# Substitutions in an antibody Fv against a Ruminococcus DivIVA domain-containing protein

Target, a DivIVA domain-containing protein from Ruminococcus (possibly a single domain): MQIRFANIKESLEKEEGGYTERSVLRKLEAYDMFVDFAKDPKTIAAKMLPHLERLRQLPLKRVKGGFFSKYGYSVEQVDRLIEKLDAQIMTALEGK

Starting Fv: VH: EVQLQQSGTVLARPGTSVKMSCKASGYISPRNIIHWVKQRPGQGLEWIGSILIDKGKANYKQKFKGKAKLTAVTSASTAYMEVNSLTNEDSAVYYCTRSNDGGVIIYWGQGTLVTVSA VL: DIQMTQTTSSLSASLGDRVTIGCRASQDIDEDLNWYQQKPDGAVRLLIYYADRLHSGVPSRFSGSGSGTHFSLTISNLEQEDIGTYFCHQDYTDIETFGSGTKLEIK

Co-folded model of the target and the binder:
């Protein structure tokens, strides 16, 4: 997990007003764990889906600008990555 | 690697001014913001203000407005702080620091010791 | 300005102990709370940022928690090298503020 997210952090671009590192890492760590659970052959989709909904609701927070601009992770890149992970979970849960 | 090299120890008389420097190397961020922090002997850390080196825009804690002046030379990646009308209360170690893109102070200079004595 | 309060000014503990240092903000600062260690020689380093994120190269025995107005730094399995003074710091507002510090000694 740490090795994978270290690589992801290097690939994500920074932008003015982007998402905070804390909120991005928290949400991505949770999504990655759910991908692993969704791929387990013993997993039952109906029992997992309510937990997935709670995961979808974890907030992504923007950095606060002020006297100086602050940078966070690219909104577009993070949103696209979350959508990709969510799709992997839904695909893995099909027929379970 | 980001490094902050500060100018050397200053011995000064009351009523005079001191100007100290902070040279940043290893710059990797489009925003180069240097913060200045005061620490009197046996006391805690006190934030003075910050400056965006590229534009010379500076922000100050109210008690230091008019007392400290932050400037920068962009081409040399060097920030300066001038403290005027020195008194014994100004005897301290002064640190320069640099924040990352998210505004978190990460890098600290070695400090500049200023001693004000008659 | 936001006041940052560390009610414990000094603390003495034994090697291997778990210690917790508290910090309180005078208003809600979300998670914009950082922890710094100042060694006896004056060198300062970042330990924790955004309340609970461990800075690169800092031992995992350091951890942070809290949000809003109440925050803590925990040091597990205390080591000799942990001697120093620990400061909380807020960067929620444009005028940044350090706590008064907690000096940690090993008895």
């Amino acid at each position: 997990m740490q090795i994978r997210f270290a690589n992801i952090k290097e690939s994500l671009e920074k932008e003015e007003g982007g998402y905070t590192e804390r909120s991005v890492l928290r949400k991505l760590e949770a999504y990655d764990m759910f991908v692993d659970f969704a791929k387990d052959p013993k997993t039952i989709a109906a029992k997992m889906l309510p937990h997935l909904e709670r995961l979808r609701q974890l907030p992504l927070k923007r950095v606060k600008g002020g006297f100086f601009s602050k940078y966070g992770y690219s909104v577009e890149q993070v949103d696209r990555l979350i959508e990709k992970l969510d799709a992997q979970i839904m695909t893995a849960l099909e027929g379970k | 690697e980001v490094q902050l090299q500060q100018s050397g120890t200053v011995l000064a008389r009351p009523g005079t001014s001191v100007k100290m420097s902070c040279k940043a190397s290893g710059y990797i961020s489009p925003r180069n913001i240097i913060h200045w922090v005061k620490q009197r002997p046996g006391q805690g850390l006190e934030w003075i203000g910050s400056i965006l080196i590229d534009k010379g825009k500076a922000n100050y804690k109210q008690k230091f407005k008019g007392k400290a002046k932050l400037t920068a030379v962009t081409s040399a990646s060097t920030a300066y702080m001038e403290v005027n009308s020195l008194t014994n209360e100004d005897s301290a170690v002064y640190y320069c620091t640099r924040s990352n893109d998210g505004g978190v102070i990460i890098y600290w200079g070695q400090g500049t010791l200023v001693t004000v004595s008659a | 300005d936001i006041q940052m309060t560390q009610t414990t000014s000094s603390l003495s503990a034994s090697l291997g102990d778990r210690v917790t240092i508290g910090c309180r903000a005078s208003q809600d600062i979300d998670e914009d709370l950082n922890w710094y260690q100042q060694k006896p020689d004056g060198a300062v380093r970042l330990l924790i940022y955004y309340a609970d994120r461990l800075h690169s190269g800092v031992p995992s025995r350091f951890s942070g928690s809290g949000s809003g107005t109440h925050f803590s730094l925990t040091i597990s399995n205390l080591e000799q090298e942990d001697i120093g003074t620990y400061f909380c710091h807020q960067d929620y507002t444009d005028i940044e503020t350090f706590g008064s510090g907690t000096k940690l000694e090993i008895k």

Binder residues carry H: or L: for the heavy or light chain, and target residues have no prefix. Numbering is sequential along each chain. All structures and binding effects are computed, and none has been tested experimentally.

The site combines a loop bearing F67 and F68, the nearby strand residue Y71, and a helix presenting E21, R22 and L25. The heavy chain initially covers the aromatic residues, while the light chain meets the helix, K61 and part of the loop.

## Variant 1: L:E31Q

Predicted binding is reduced relative to the starting design. In CDR-L1, L:E31 forms salt bridges with R22 and K61, which neutral glutamine cannot make. The variant has no reliable modeled pose, so the cause remains uncertain. Glutamate stays.

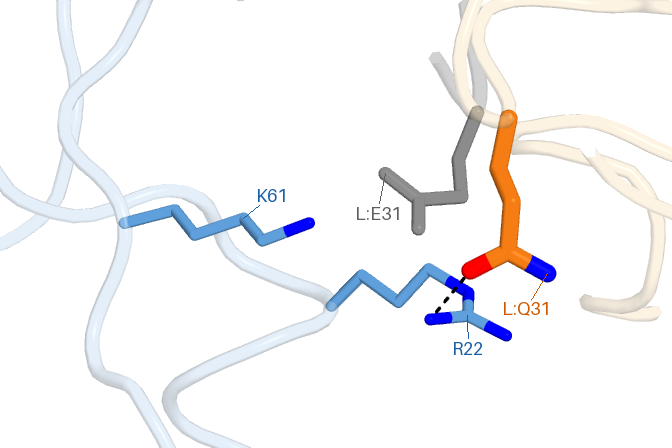
L:E31Q beside R22 and K61, with the old side chain in gray, the new one in orange and target residues in blue. Dashes in these pictures mark polar contacts in a single prediction; the discussion ignores those that don't recur across predictions.

## Variant 2: H:L52D

This substitution brings a large predicted loss. H:L52 in CDR-H2 rests against F68. The aspartate variant cannot be placed with confidence, but a charged group that prefers water is probably a poor partner for a phenyl ring.

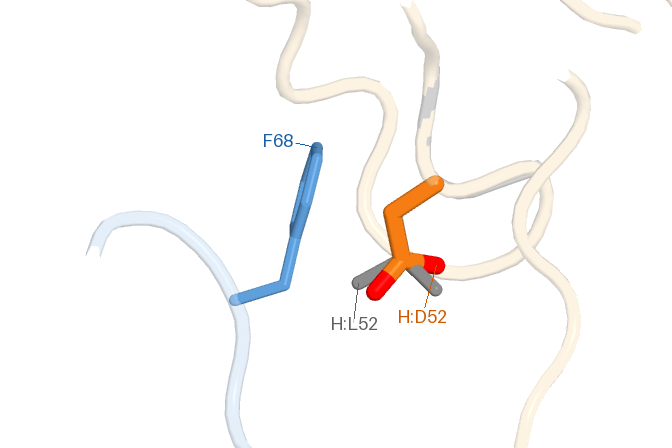
H:L52D near F68, with the variant overlaid on the earlier design's pose.

## Variant 3: H:P30K

The variant is predicted to bind more tightly. Proline at this CDR-H1 position has no consistent target contact, whereas lysine lies against K14 and Y71. Either the added contact or release from proline's backbone constraint could be responsible. This becomes the best design so far.

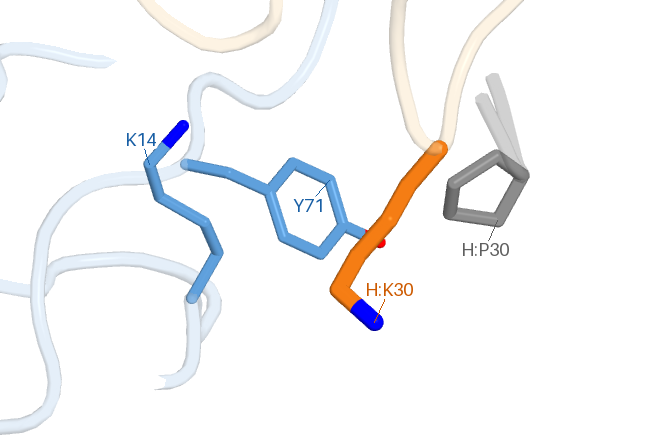
H:P30K with K14 and Y71.

## Variant 4: H:L52V

Valine reduces predicted binding. It preserves leucine's hydrophobic character, but is shorter and may not reach F68 as well. No dependable pose is available to check that inference, and leucine is retained.

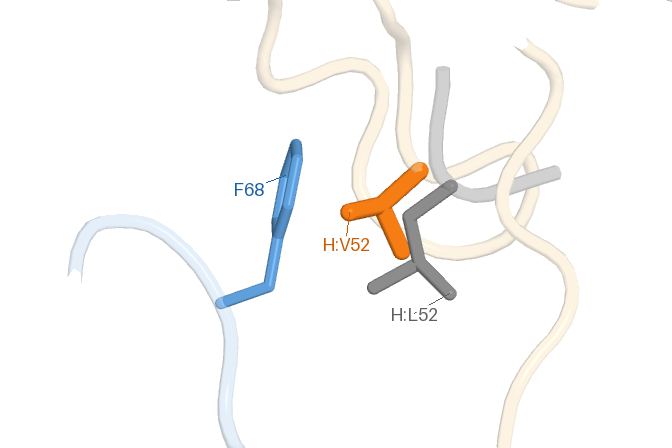
H:L52V next to F68.

## Variant 5: H:L52Y

Tyrosine gives a predicted loss. It contacts F68 as leucine does, and H:N59 now reaches that ring too. Contact alone therefore seems insufficient, and leucine's size and shape may fit better than a broad, rigid ring.

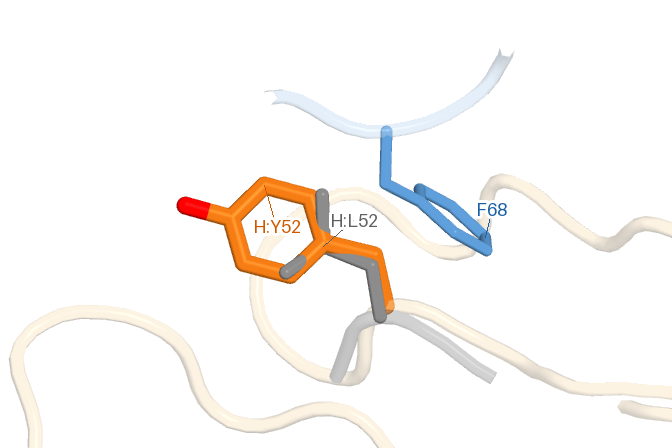
H:L52Y alongside F68.

## Variant 6: H:A58T

Predicted binding is reduced. Both alanine and threonine only graze F67 from CDR-H2. Elsewhere, H:S50 gains contact with F68, and L:D91 loses its backbone hydrogen bond to K70. The branched side chain may shift the interface indirectly. Alanine stays.

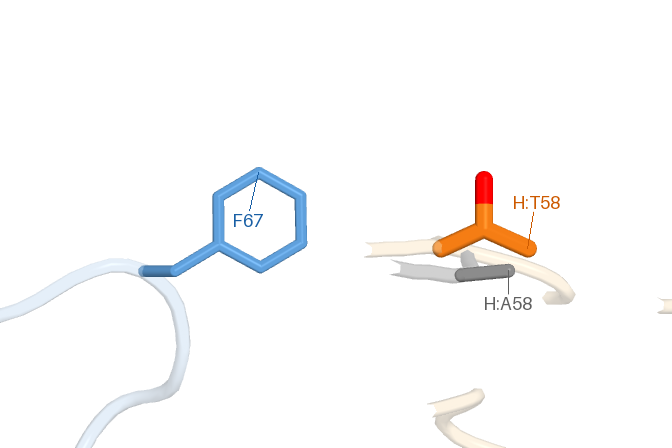
H:A58T near F67.

## Variant 7: L:D30R

This variant is predicted to bind more weakly. The CDR-L1 aspartate pairs with K61, while arginine instead hydrogen bonds to the R62 backbone. H:K30 also loses contact with K14. Putting a positive charge beside this basic stretch is a plausible cost, and aspartate is kept.

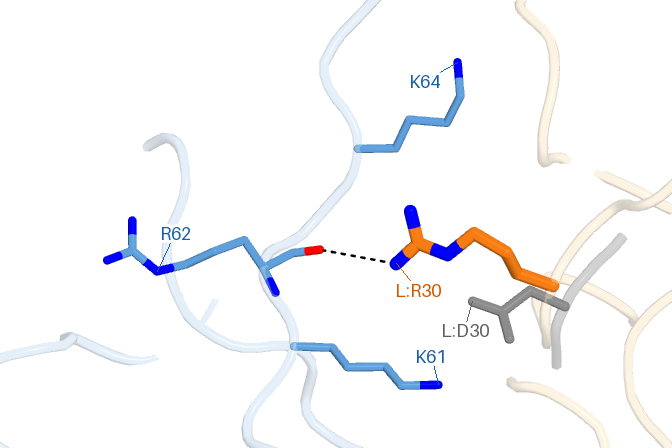
L:D30R with K61, R62 and K64.

## Variant 8: H:G102Y

Predicted binding is essentially unchanged. Glycine in CDR-H3 only brushes K70 and Y71, whereas tyrosine contacts K14, E21, Y71 and G72. Salt bridges appear from H:R31 to E16 and from L:E31 to R26, along with a hydrogen bond from L:Y50 to E21.

However, L:E31 loses its bridge to K61, and L:Y49 loses its hydrogen bond and packing with E21. The ring seems to rearrange the interface without net benefit, so it is not carried forward.

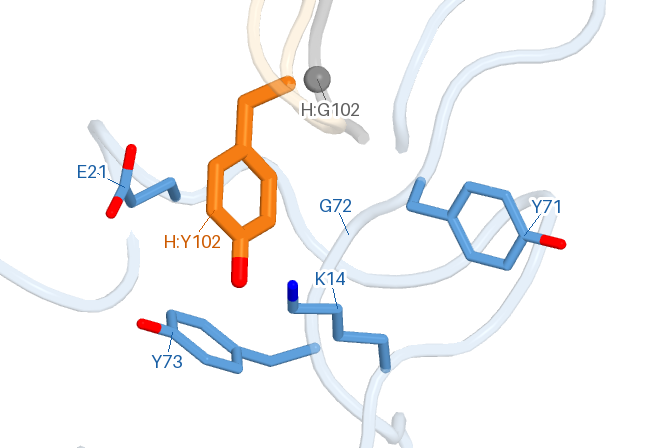
H:G102Y among K14, E21, Y71, G72 and Y73.

## Variant 9: L:R53M

Methionine improves predicted binding. In CDR-L2, arginine touches L25 and forms a salt bridge with E29. Methionine gives up the bridge and lies along E21, R22 and L25. A flexible, nonpolar side chain may suit the hydrocarbon portions of these helix residues better. L:R53M joins H:P30K in the best design so far.

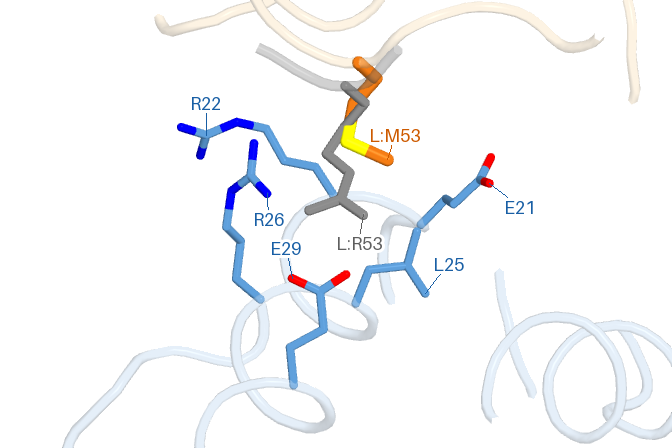
L:R53M beside E21, R22, L25, R26 and E29.

## Variant 10: L:M53D

A large predicted loss follows. Aspartate forms a salt bridge with R22 but lacks methionine's contacts with E21 and L25. Also lost are the L:D30 bridge to K61, L:Y49 packing against E21 and the L:D91 backbone hydrogen bond to K70. As with arginine, charge pairing appears less valuable here than nonpolar coverage, and methionine stays.

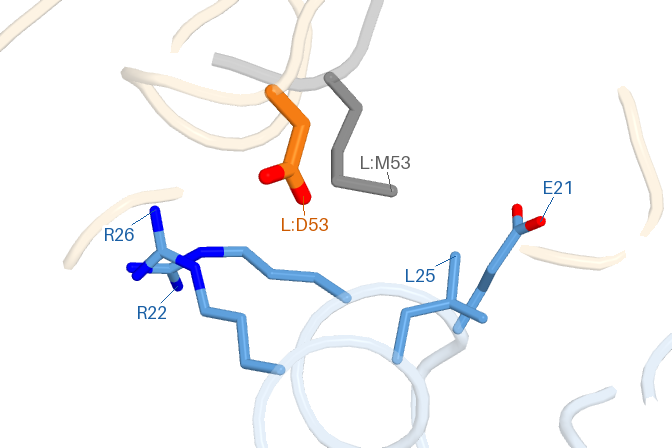
L:M53D with E21, R22, L25 and R26.

## Variant 11: H:K30Q

Glutamine leaves predicted binding about the same. It maintains neither of lysine's contacts with K14 and Y71, which suggests that the earlier gain owes more to removing proline than to those contacts. Lysine is retained.

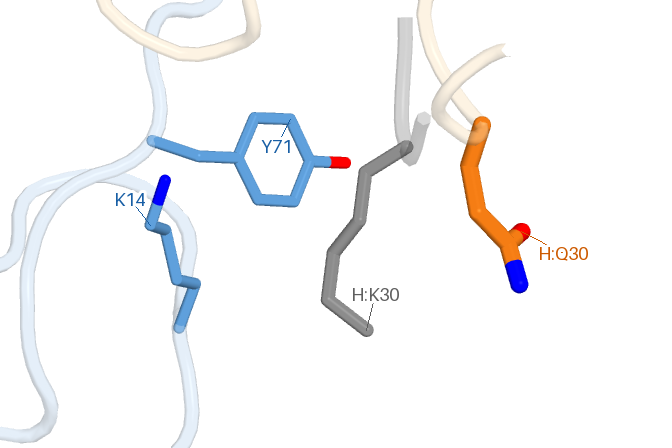
H:K30Q near K14 and Y71.

## Variant 12: H:G102E

The variant is predicted to bind much more tightly. Where glycine offers almost no contact, glutamate fits against T20, E21 and V63 and hydrogen bonds to the E21 backbone. L:Y50 gains contact with T20, while the L:D30 bridge to K61 and the L:D91 bond to K70 disappear.

The gain comes despite the nearby negative charge of E21. One possible reason is that E21 lies at the start of a helix, where free backbone NH groups favor a carboxylate. H:G102E is added to the best design so far.

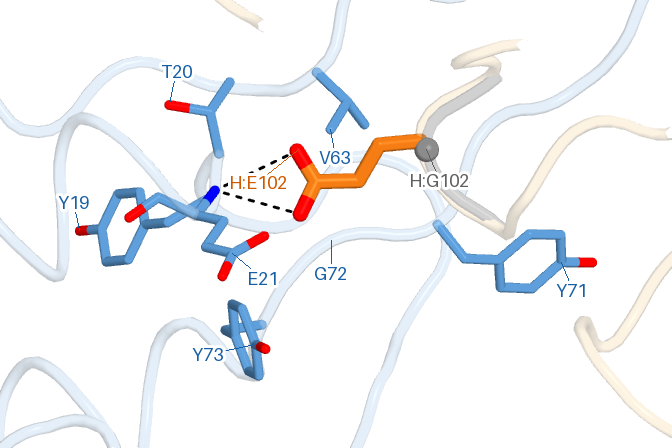
H:G102E with surrounding target residues, including T20, E21 and V63.

## Variant 13: H:E102Q

Predicted binding is sharply reduced. Glutamine keeps the hydrogen bond to the E21 backbone but loses the packing against T20, E21 and V63. L:Y50 also leaves T20, while H:D101 gains contact with K14. Since the two side chains are similar in size, the carboxylate probably helps seat this residue. Glutamate stays.

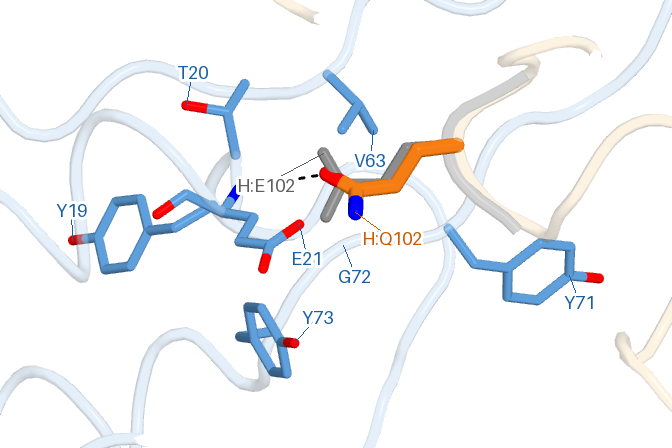
H:E102Q amid target residues including T20, E21 and V63.

## Variant 14: L:E31Y

There is no clear change in predicted binding. Tyrosine still lies against R22 but cannot form glutamate's salt bridges, and L:D30 regains its bridge to K61, perhaps compensating. Negative charge at L:31 is thus dispensable in this background, so charge alone may not explain the earlier glutamine result. L:E31 is kept.

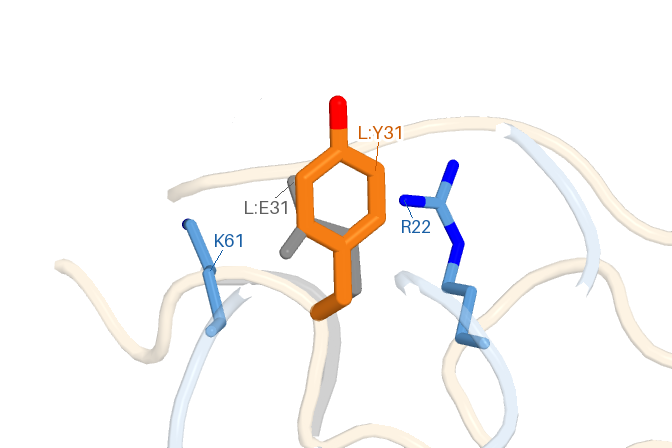
L:E31Y beside R22 and K61.

## Variant 15: H:N59M

Predicted binding holds roughly level. Asparagine in CDR-H2 contacts F67, and methionine reaches both F67 and F68. The additional hydrophobic contact brings no evident benefit, and the substitution is not adopted.

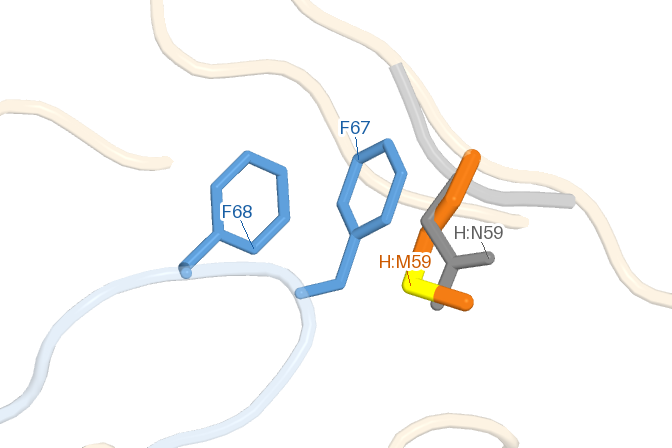
H:N59M with F67 and F68.

## Variant 16: H:R31T

This variant is predicted to bind about as well as the best design so far. Arginine and threonine both touch Y71 from CDR-H1, suggesting that neither length nor positive charge is required. Arginine remains.

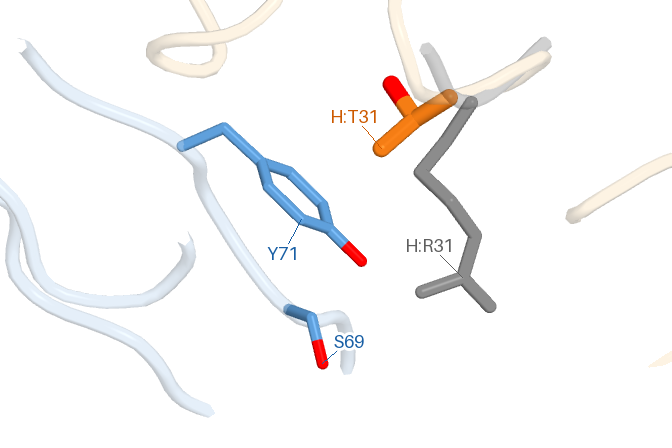
H:R31T near S69 and Y71.

## Variant 17: H:D101L

Leucine leaves predicted binding effectively unchanged. It replaces the CDR-H3 aspartate's salt bridge to K14 with packing, and preserves both the Y71 contact and the backbone-to-backbone hydrogen bond with Y71. H:E102 now pairs with K14, while H:K30 loses contact with it. The preserved backbone bond and the replacement bridge may explain the tolerance. Aspartate stays.

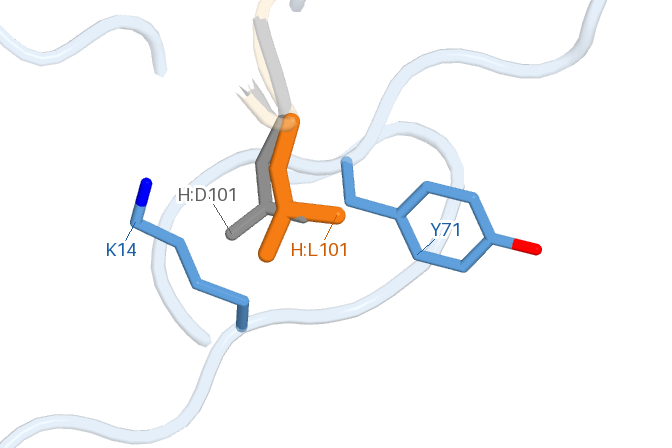
H:D101L with K14 and Y71.

## The final design

The best design overall carries H:P30K/H:G102E/L:R53M. It is predicted to bind much more tightly than the starting Fv, and its interface is modeled with confidence.

Final sequence: VH: EVQLQQSGTVLARPGTSVKMSCKASGYISKRNIIHWVKQRPGQGLEWIGSILIDKGKANYKQKFKGKAKLTAVTSASTAYMEVNSLTNEDSAVYYCTRSNDEGVIIYWGQGTLVTVSA VL: DIQMTQTTSSLSASLGDRVTIGCRASQDIDEDLNWYQQKPDGAVRLLIYYADMLHSGVPSRFSGSGSGTHFSLTISNLEQEDIGTYFCHQDYTDIETFGSGTKLEIK

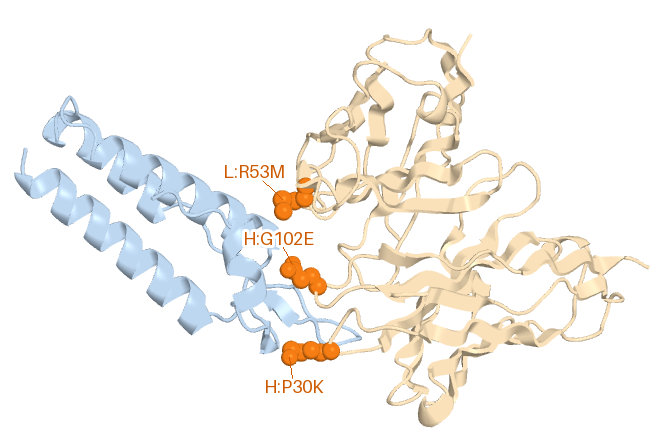
The final complex, with the target in pale blue, the binder in pale orange and the side chains of H:P30K/H:G102E/L:R53M as orange spheres.

## What the predictions favor

At the target helix, the predictions favor glutamate at H:102, reaching the E21 backbone and lying against T20 and V63. Glycine, tyrosine and glutamine all fall short. At L:53 they favor nonpolar methionine across E21, R22 and L25 over arginine or aspartate, although both charged residues form salt bridges. L:Y49, L:Y50 and L:D52 also engage this helix, but are untested by substitution.

At the aromatic loop, leucine is preferred at H:52 against F68, with H:I33, H:K57, H:N59 and L:D94 supplying further contacts around F67 and F68. Near Y71, the backbone of H:101 appears to matter more than its side chain, and H:30 does well with lysine or glutamine. H:R31T, H:N59M, H:D101L and L:E31Y are each tolerated without a predicted gain.

The predictions also argue against proline at H:30, threonine at H:58, arginine at L:30, glutamine at L:31, and valine, tyrosine or especially aspartate at H:52.